# Tuning a nanobody against a DUF3168 domain-containing protein

The target was a DUF3168 domain-containing protein: MADGPATLLQAALIAALRADPEVAALATGGVYDEPQEHVAFPYVHLGRLDGAALRIGCHTDDDIAFSFECQSQTAAGREQVVALAHAVRVALDGVEVALPGLTLDWCDYLTTVVSRSRDGEIYTAVVAFEASLGVAA

The starting nanobody, numbered sequentially along its chain: QVQLVESGGGLVQAGGSLRLSCVVSGSDFASDAFGWYRQAPGKQRELVAAISGRGHTNYVDSVKGRFTISKDNAKKTVYLQMNSLKPEDTADYFCNLATSTPRRTHVWGQGTQVTVSS

In silico complex, binder last:
């Protein structure tokens, strides 16, 4: 049974981040779709992944929106999460990934938003992207 | 032009050690991130160890405690010290430079073969 386009794109993006030497060096805890509760800081996980093309597996006019979230302890300083977010941005902006039966036609960085958790113990940097999927010819 | 040349591979018995070198020319070096990757026959290339431009290091679980990535800015050389080698470490080993600006590009070396006999 073939994986759907969302599963394929998610896996390819996570693999690209894991394979990037700067992201790999900075993300002590690793890169995940869904992290376990006790993963080491800092780490990266998938946030948003939405778009009409992801649901039906066809090329559409709709853009795909996705994000990755970088998590760090505030005790390590703001610079730690900022550096990791920058590495994620550079690794994925304009990225080319191999997808069975699909192409990632373009992928553009949009924004980074850094915030602290309610208890003040965690920094989160949300790195957001816009992209388009096509059907491989 | 940026060029990476790996050396230090060879045949070694299980439990032995090797030190791989990656000599870099044509780059700023100090601010670049580097990784050592390996590819066994029929397998995908995988990251083994990484070092950021500022010197942060990380490793895949299968090599933690056995492998050490380091760099010498004066010699523009990245090293991979491989200790307690196992037959499953047998692969072609590649050095990769990841540029920090304006967008990520990767420069690869030609690779150096490591063979670990049981």

All structures and outcomes here were predicted by computation, and none was measured.

## 1. S52T/R103P

Following S52T/R103P, the target was predicted to be bound better than by the starting nanobody. In CDR2, T52 kept serine's contact with target L26 and also reached target E22, plausibly through its extra methyl group. In CDR3, P103 gave up arginine's contact with target G94, while neighbouring P102 settled against target V90. Either change could have been responsible, and this mutant became the template.

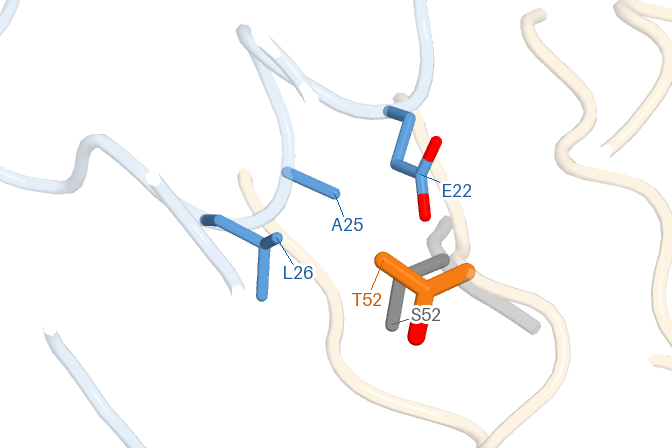
S52T beside target E22, A25 and L26, with the old side chain gray, the new one orange and target residues blue. The close-ups each come from a single predicted structure, whose polar contacts are dashed; the discussion ignores those that don't recur across predictions.

## 2. F34V/H56T

Judged against the template, F34V/H56T conferred improved predicted binding. CDR1 position 34 still only grazed target P21, and T56 in CDR2 lay against target L26 as histidine had. The gains appeared in the framework: Y37 added a hydrogen bond to the target's R18 backbone and packing against A19, and L47 met target A24. The smaller side chains may have let the nanobody seat differently. Both changes were carried into the template.

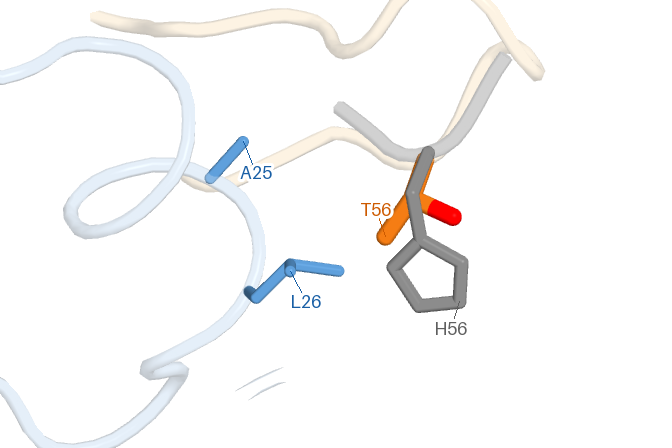
H56T beside target A25 and L26.

## 3. V34L/A98I

V34L/A98I versus the template gave a large predicted advantage to the template. Both positions still faced target P21, but CDR3 rearranged: R104 lost its salt bridge to target E22, and H106 moved from target D20 to A19. Isoleucine may have been too bulky so close to the proline ring, although V34L could have contributed.

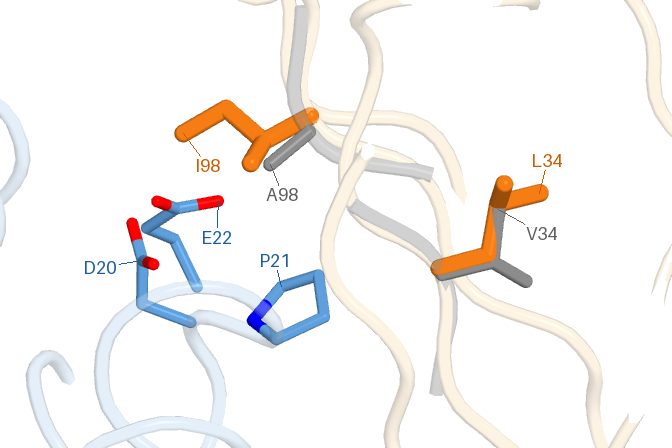
A98I and V34L near target D20, P21 and E22.

## 4. T52K/R104P

Following T52K/R104P, predicted binding was far worse, and no reliable complex emerged. The template's R104 had paired with target D20 and E22, which proline cannot do, and lysine put a long, charged chain where T52 had met target L26. Either could explain the loss.

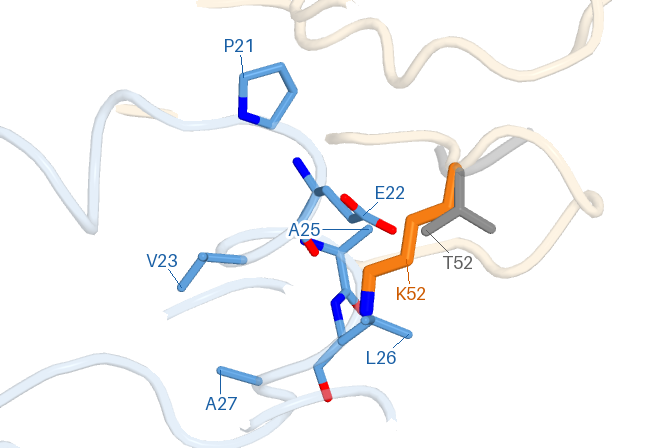
T52K laid onto the template's pose, near target E22, A25 and L26.

## 5. N58S/N96H

Compared with the template, N58S/N96H greatly diminished predicted binding. In CDR2, N58 had hydrogen-bonded to the target backbone at A24, A27 and T28, and the shorter serine reached only A24. H96 in CDR3 gained a bond to the target's A19 backbone, but Y37 and H106 lost theirs to target R18 and D20. The new bond apparently could not compensate.

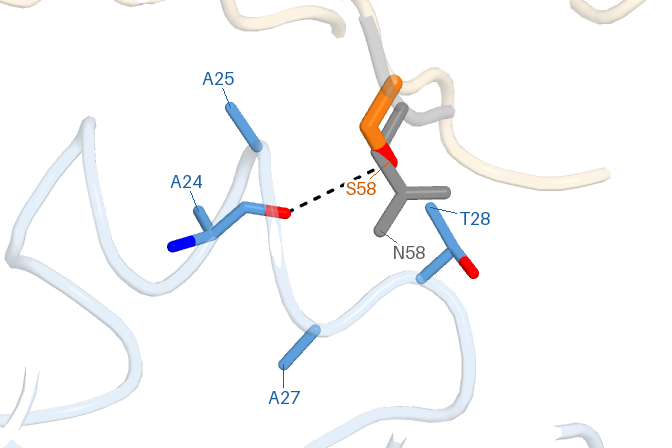
N58S beside target A24, A25, A27 and T28.

## 6. T52N/S100G

Between T52N/S100G and the template, the prediction heavily favored the template. The mutant could not be placed with confidence. T52 had touched target L26, whereas S100 in CDR3 had no lasting contact, so any harm from glycine was presumably indirect, perhaps through a floppier loop.

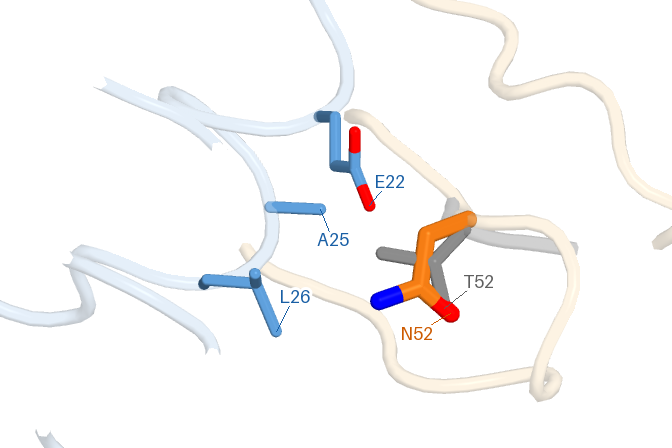
T52N overlaid on the template's pose, with target E22, A25 and L26.

## 7. D28T/T52N

Following D28T/T52N, the target was expected to be bound about as well as by the template, which was retained. Nanobody position 28 stayed out of contact. N52 hydrogen-bonded to target E22 and traded packing on L26 for E22 and A25, while R104 lost its E22 salt bridge. Tolerance of asparagine here pointed to S100G as the previous mutant's likelier problem.

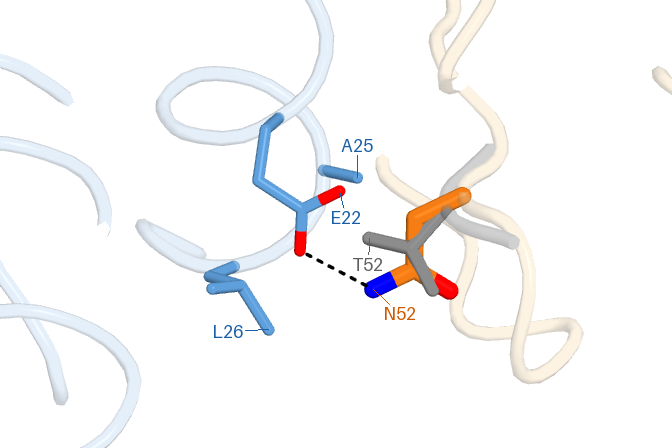
T52N beside target E22, A25 and L26.

## 8. A50S/T57A

Judged against the template, A50S/T57A conferred much weaker predicted binding. In CDR2, S50 gained hydrogen bonds to the target backbone at P21 and A25, and position 57 still only brushed A25. However, both position 50 and L47 lost target A24, and Y37 lost contacts with target R18 and A19. A hydroxyl may have disturbed a snug nonpolar fit.

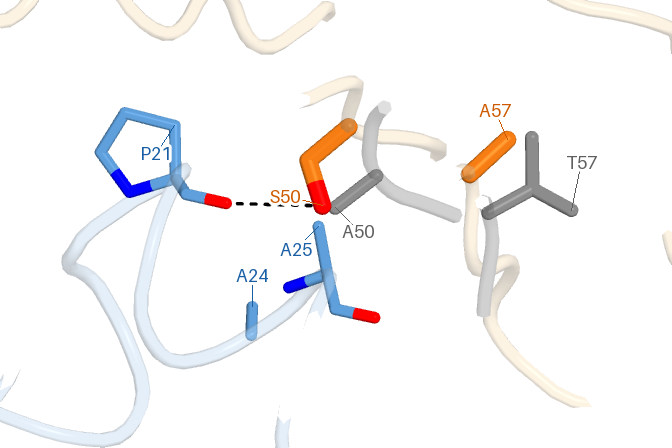
A50S and T57A near target P21, A24 and A25.

## 9. N58K/R104K

N58K/R104K versus the template gave the template a wide predicted lead. K58 lost target T28, and K104 kept target D20 and V90 but lost E22. Keeping the charge at 104 thus did not keep the contacts, probably because arginine's broad guanidinium spans two carboxylates more easily than lysine's amine. The cost of each change could not be separated.

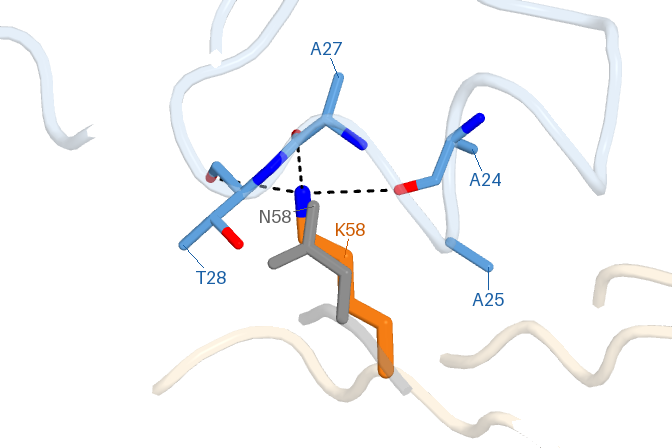
N58K beside target A24, A25, A27 and T28.

## 10. A33Y/T56D

After A33Y/T56D, modelled binding fell far below the template's. Y33 in CDR1 stayed against target P21 and E22 and added a hydrogen bond to E22, while D56 made only glancing contact with target L26 and A25. A carboxylate likely suited that nonpolar patch poorly, though tyrosine's bulk could also have mattered.

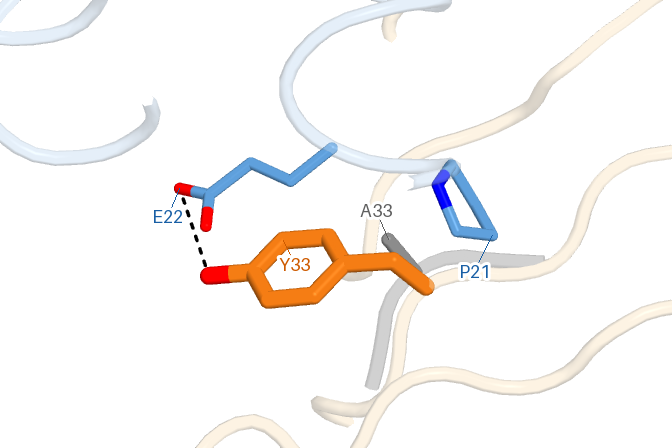
A33Y beside target P21 and E22.

## 11. G35E/T52Y

Relative to the template, G35E/T52Y sharply reduced predicted binding and left no trustworthy binding orientation. G35 in CDR1 had skimmed target P21, and T52 had rested on target L26. Both replacements were much larger, suggesting crowding, and glutamate may also have been repelled by target D20 and E22.

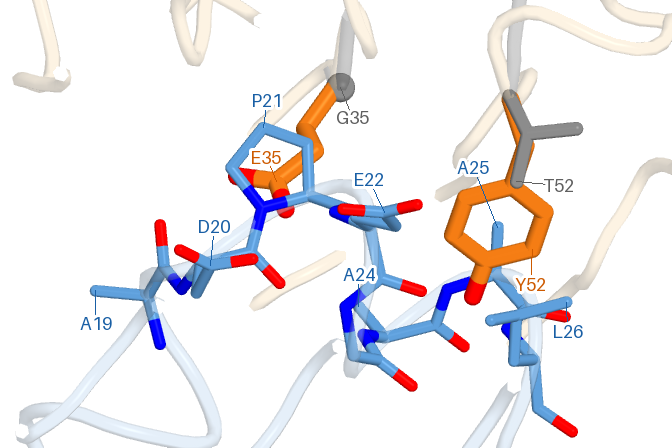
T52Y and G35E laid onto the template's pose, along target A19 through L26.

## 12. N96D/R104Y

N96D/R104Y against the template went strongly to the template in the prediction, with no dependable complex. Tyrosine removed the positive charge that had paired with target D20 and E22, and aspartate added a negative one near target A19 and P21. Both plausibly worsened the match to this acidic stretch.

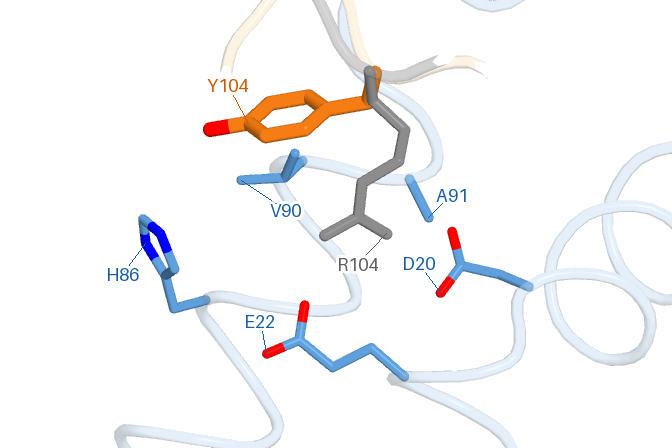
R104Y overlaid on the template's pose, near target D20, E22 and V90.

## 13. A50L/N96M

Following A50L/N96M, the target was predicted to be bound far worse, and the nanobody's placement was uncertain. A50 had fitted against target P21, A24 and A25, and N96 had lightly touched target A19 and P21. Larger hydrophobic side chains help only where there is room, and here there probably was too little.

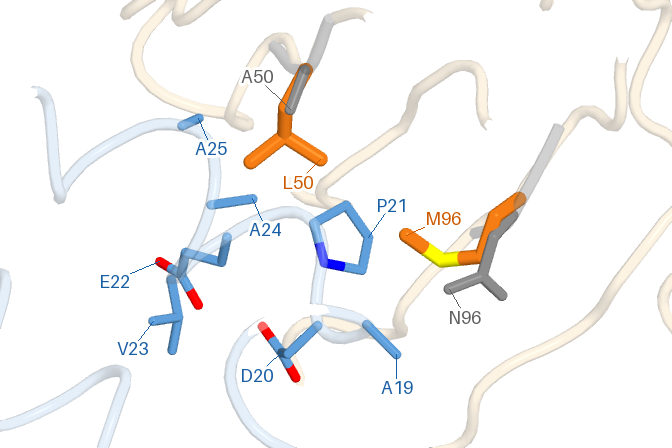
A50L and N96M laid onto the template's pose, along target A19 through A25.

## 14. T56V/A98V

Judged against the template, T56V/A98V conferred diminished predicted binding. V56 still met target L26 and V98 still met target P21, but R104 lost target E22. That echoed A98I and suggested that branching at 98 displaced CDR3. Mutant 7 had lost the same bridge without a net penalty, however, so this was an incomplete explanation.

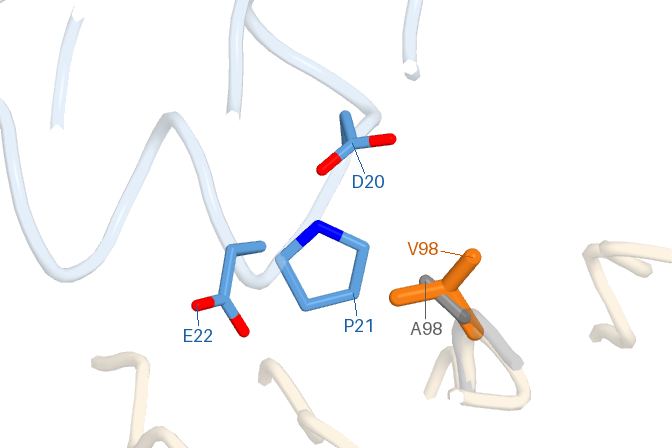
A98V near target D20, P21 and E22.

## 15. L97I/H106Y

L97I/H106Y versus the template was a predicted tie, so the template stayed. In CDR3, Y106 preserved histidine's hydrogen bond and packing with target D20 and also reached P21, while I97 made no consistent contact. The added packing may have been offset by Y37 losing target R18 and N58 packing less against target T28.

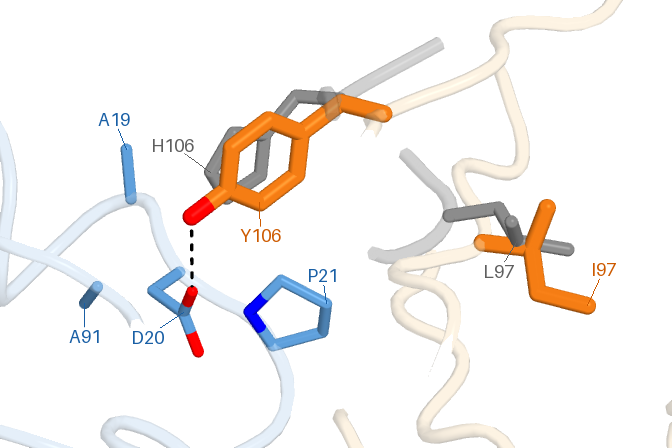
H106Y and L97I near target A19, D20, P21 and A91.

## 16. V34Y/R104D

With V34Y/R104D, computed binding was far worse than the template's, and no convincing complex formed. Aspartate reversed the charge facing target D20 and E22, likely turning attraction into repulsion. Restoring an aromatic ring at 34 may have added to the damage.

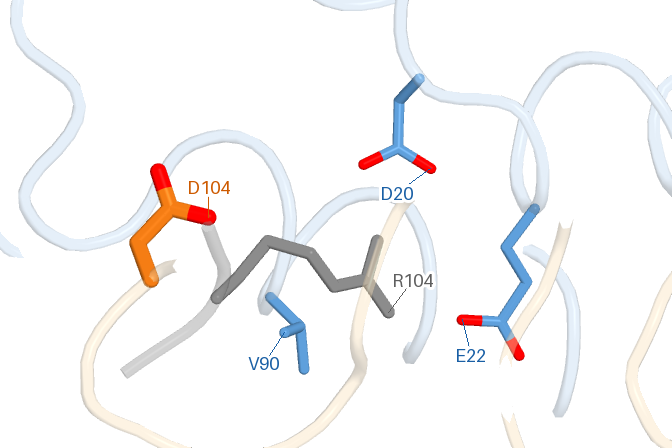
R104D overlaid on the template's pose, with target D20, E22 and V90.

## 17. T56M/N58V

Compared with the template, T56M/N58V conferred much poorer predicted binding, without a well-defined orientation. Valine lacked the amide with which N58 could hydrogen-bond to the target backbone, a plausible cause. Methionine might also have been too long beside target L26.

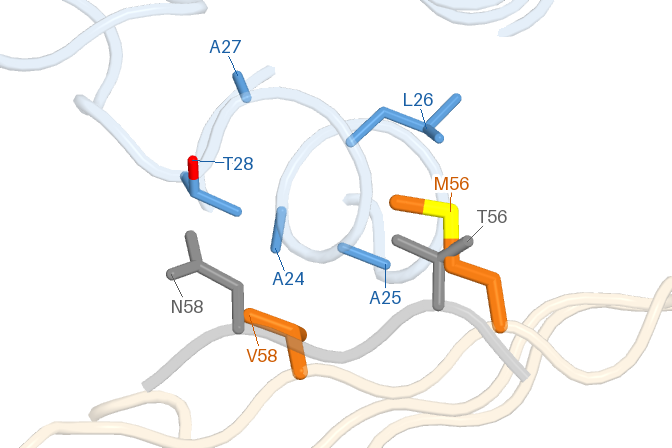
N58V and T56M along target A24 through T28.

## What this target wanted

The best design was mutant 2, carrying F34V/S52T/H56T/R103P, and it was predicted to bind far better than the start, in a confidently modelled complex.

Its sequence: QVQLVESGGGLVQAGGSLRLSCVVSGSDFASDAVGWYRQAPGKQRELVAAITGRGTTNYVDSVKGRFTISKDNAKKTVYLQMNSLKPEDTADYFCNLATSTPPRTHVWGQGTQVTVSS

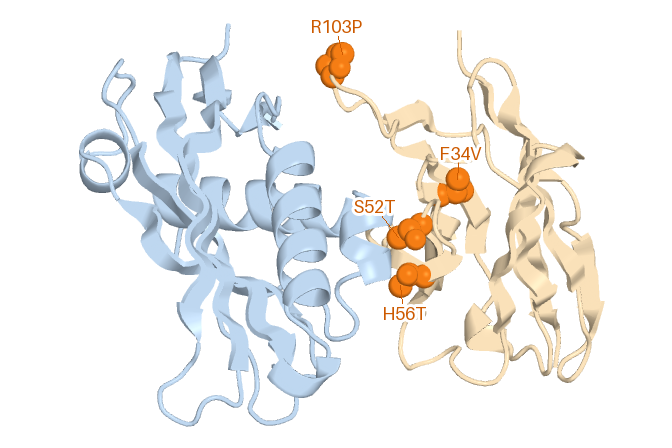
The final complex, with the target pale blue, the nanobody pale orange and side chains that differ from the start as orange spheres.

The interface centred on target R18 through T28, a mostly helical stretch offering exposed backbone, small nonpolar surfaces and acidic side chains. Because changes came in pairs, the preferences at single positions remained inferences.

The predictions favored arginine at nanobody position 104, bridging target D20 and E22 and lying against V90, with histidine or tyrosine at 106 also bonding to D20. They favored asparagine at 58 for the target backbone at A24, A27 and T28. Nanobody Y37, L47 and R54 engaged target R18/A19, A24 and E79 respectively, but were never varied.

Around target P21, A24 and A25, the predictions favored keeping the nanobody's side chains small: alanine at 33, 50 and 98, and glycine at 35. Compact, uncharged threonines at 52 and 56 suited target L26, and asparagine could be tolerated at 52. The things to avoid were extra bulk at those small positions, negative charge near the target's acidic pair or L26, and new hydrogen bonds bought at the expense of existing packing.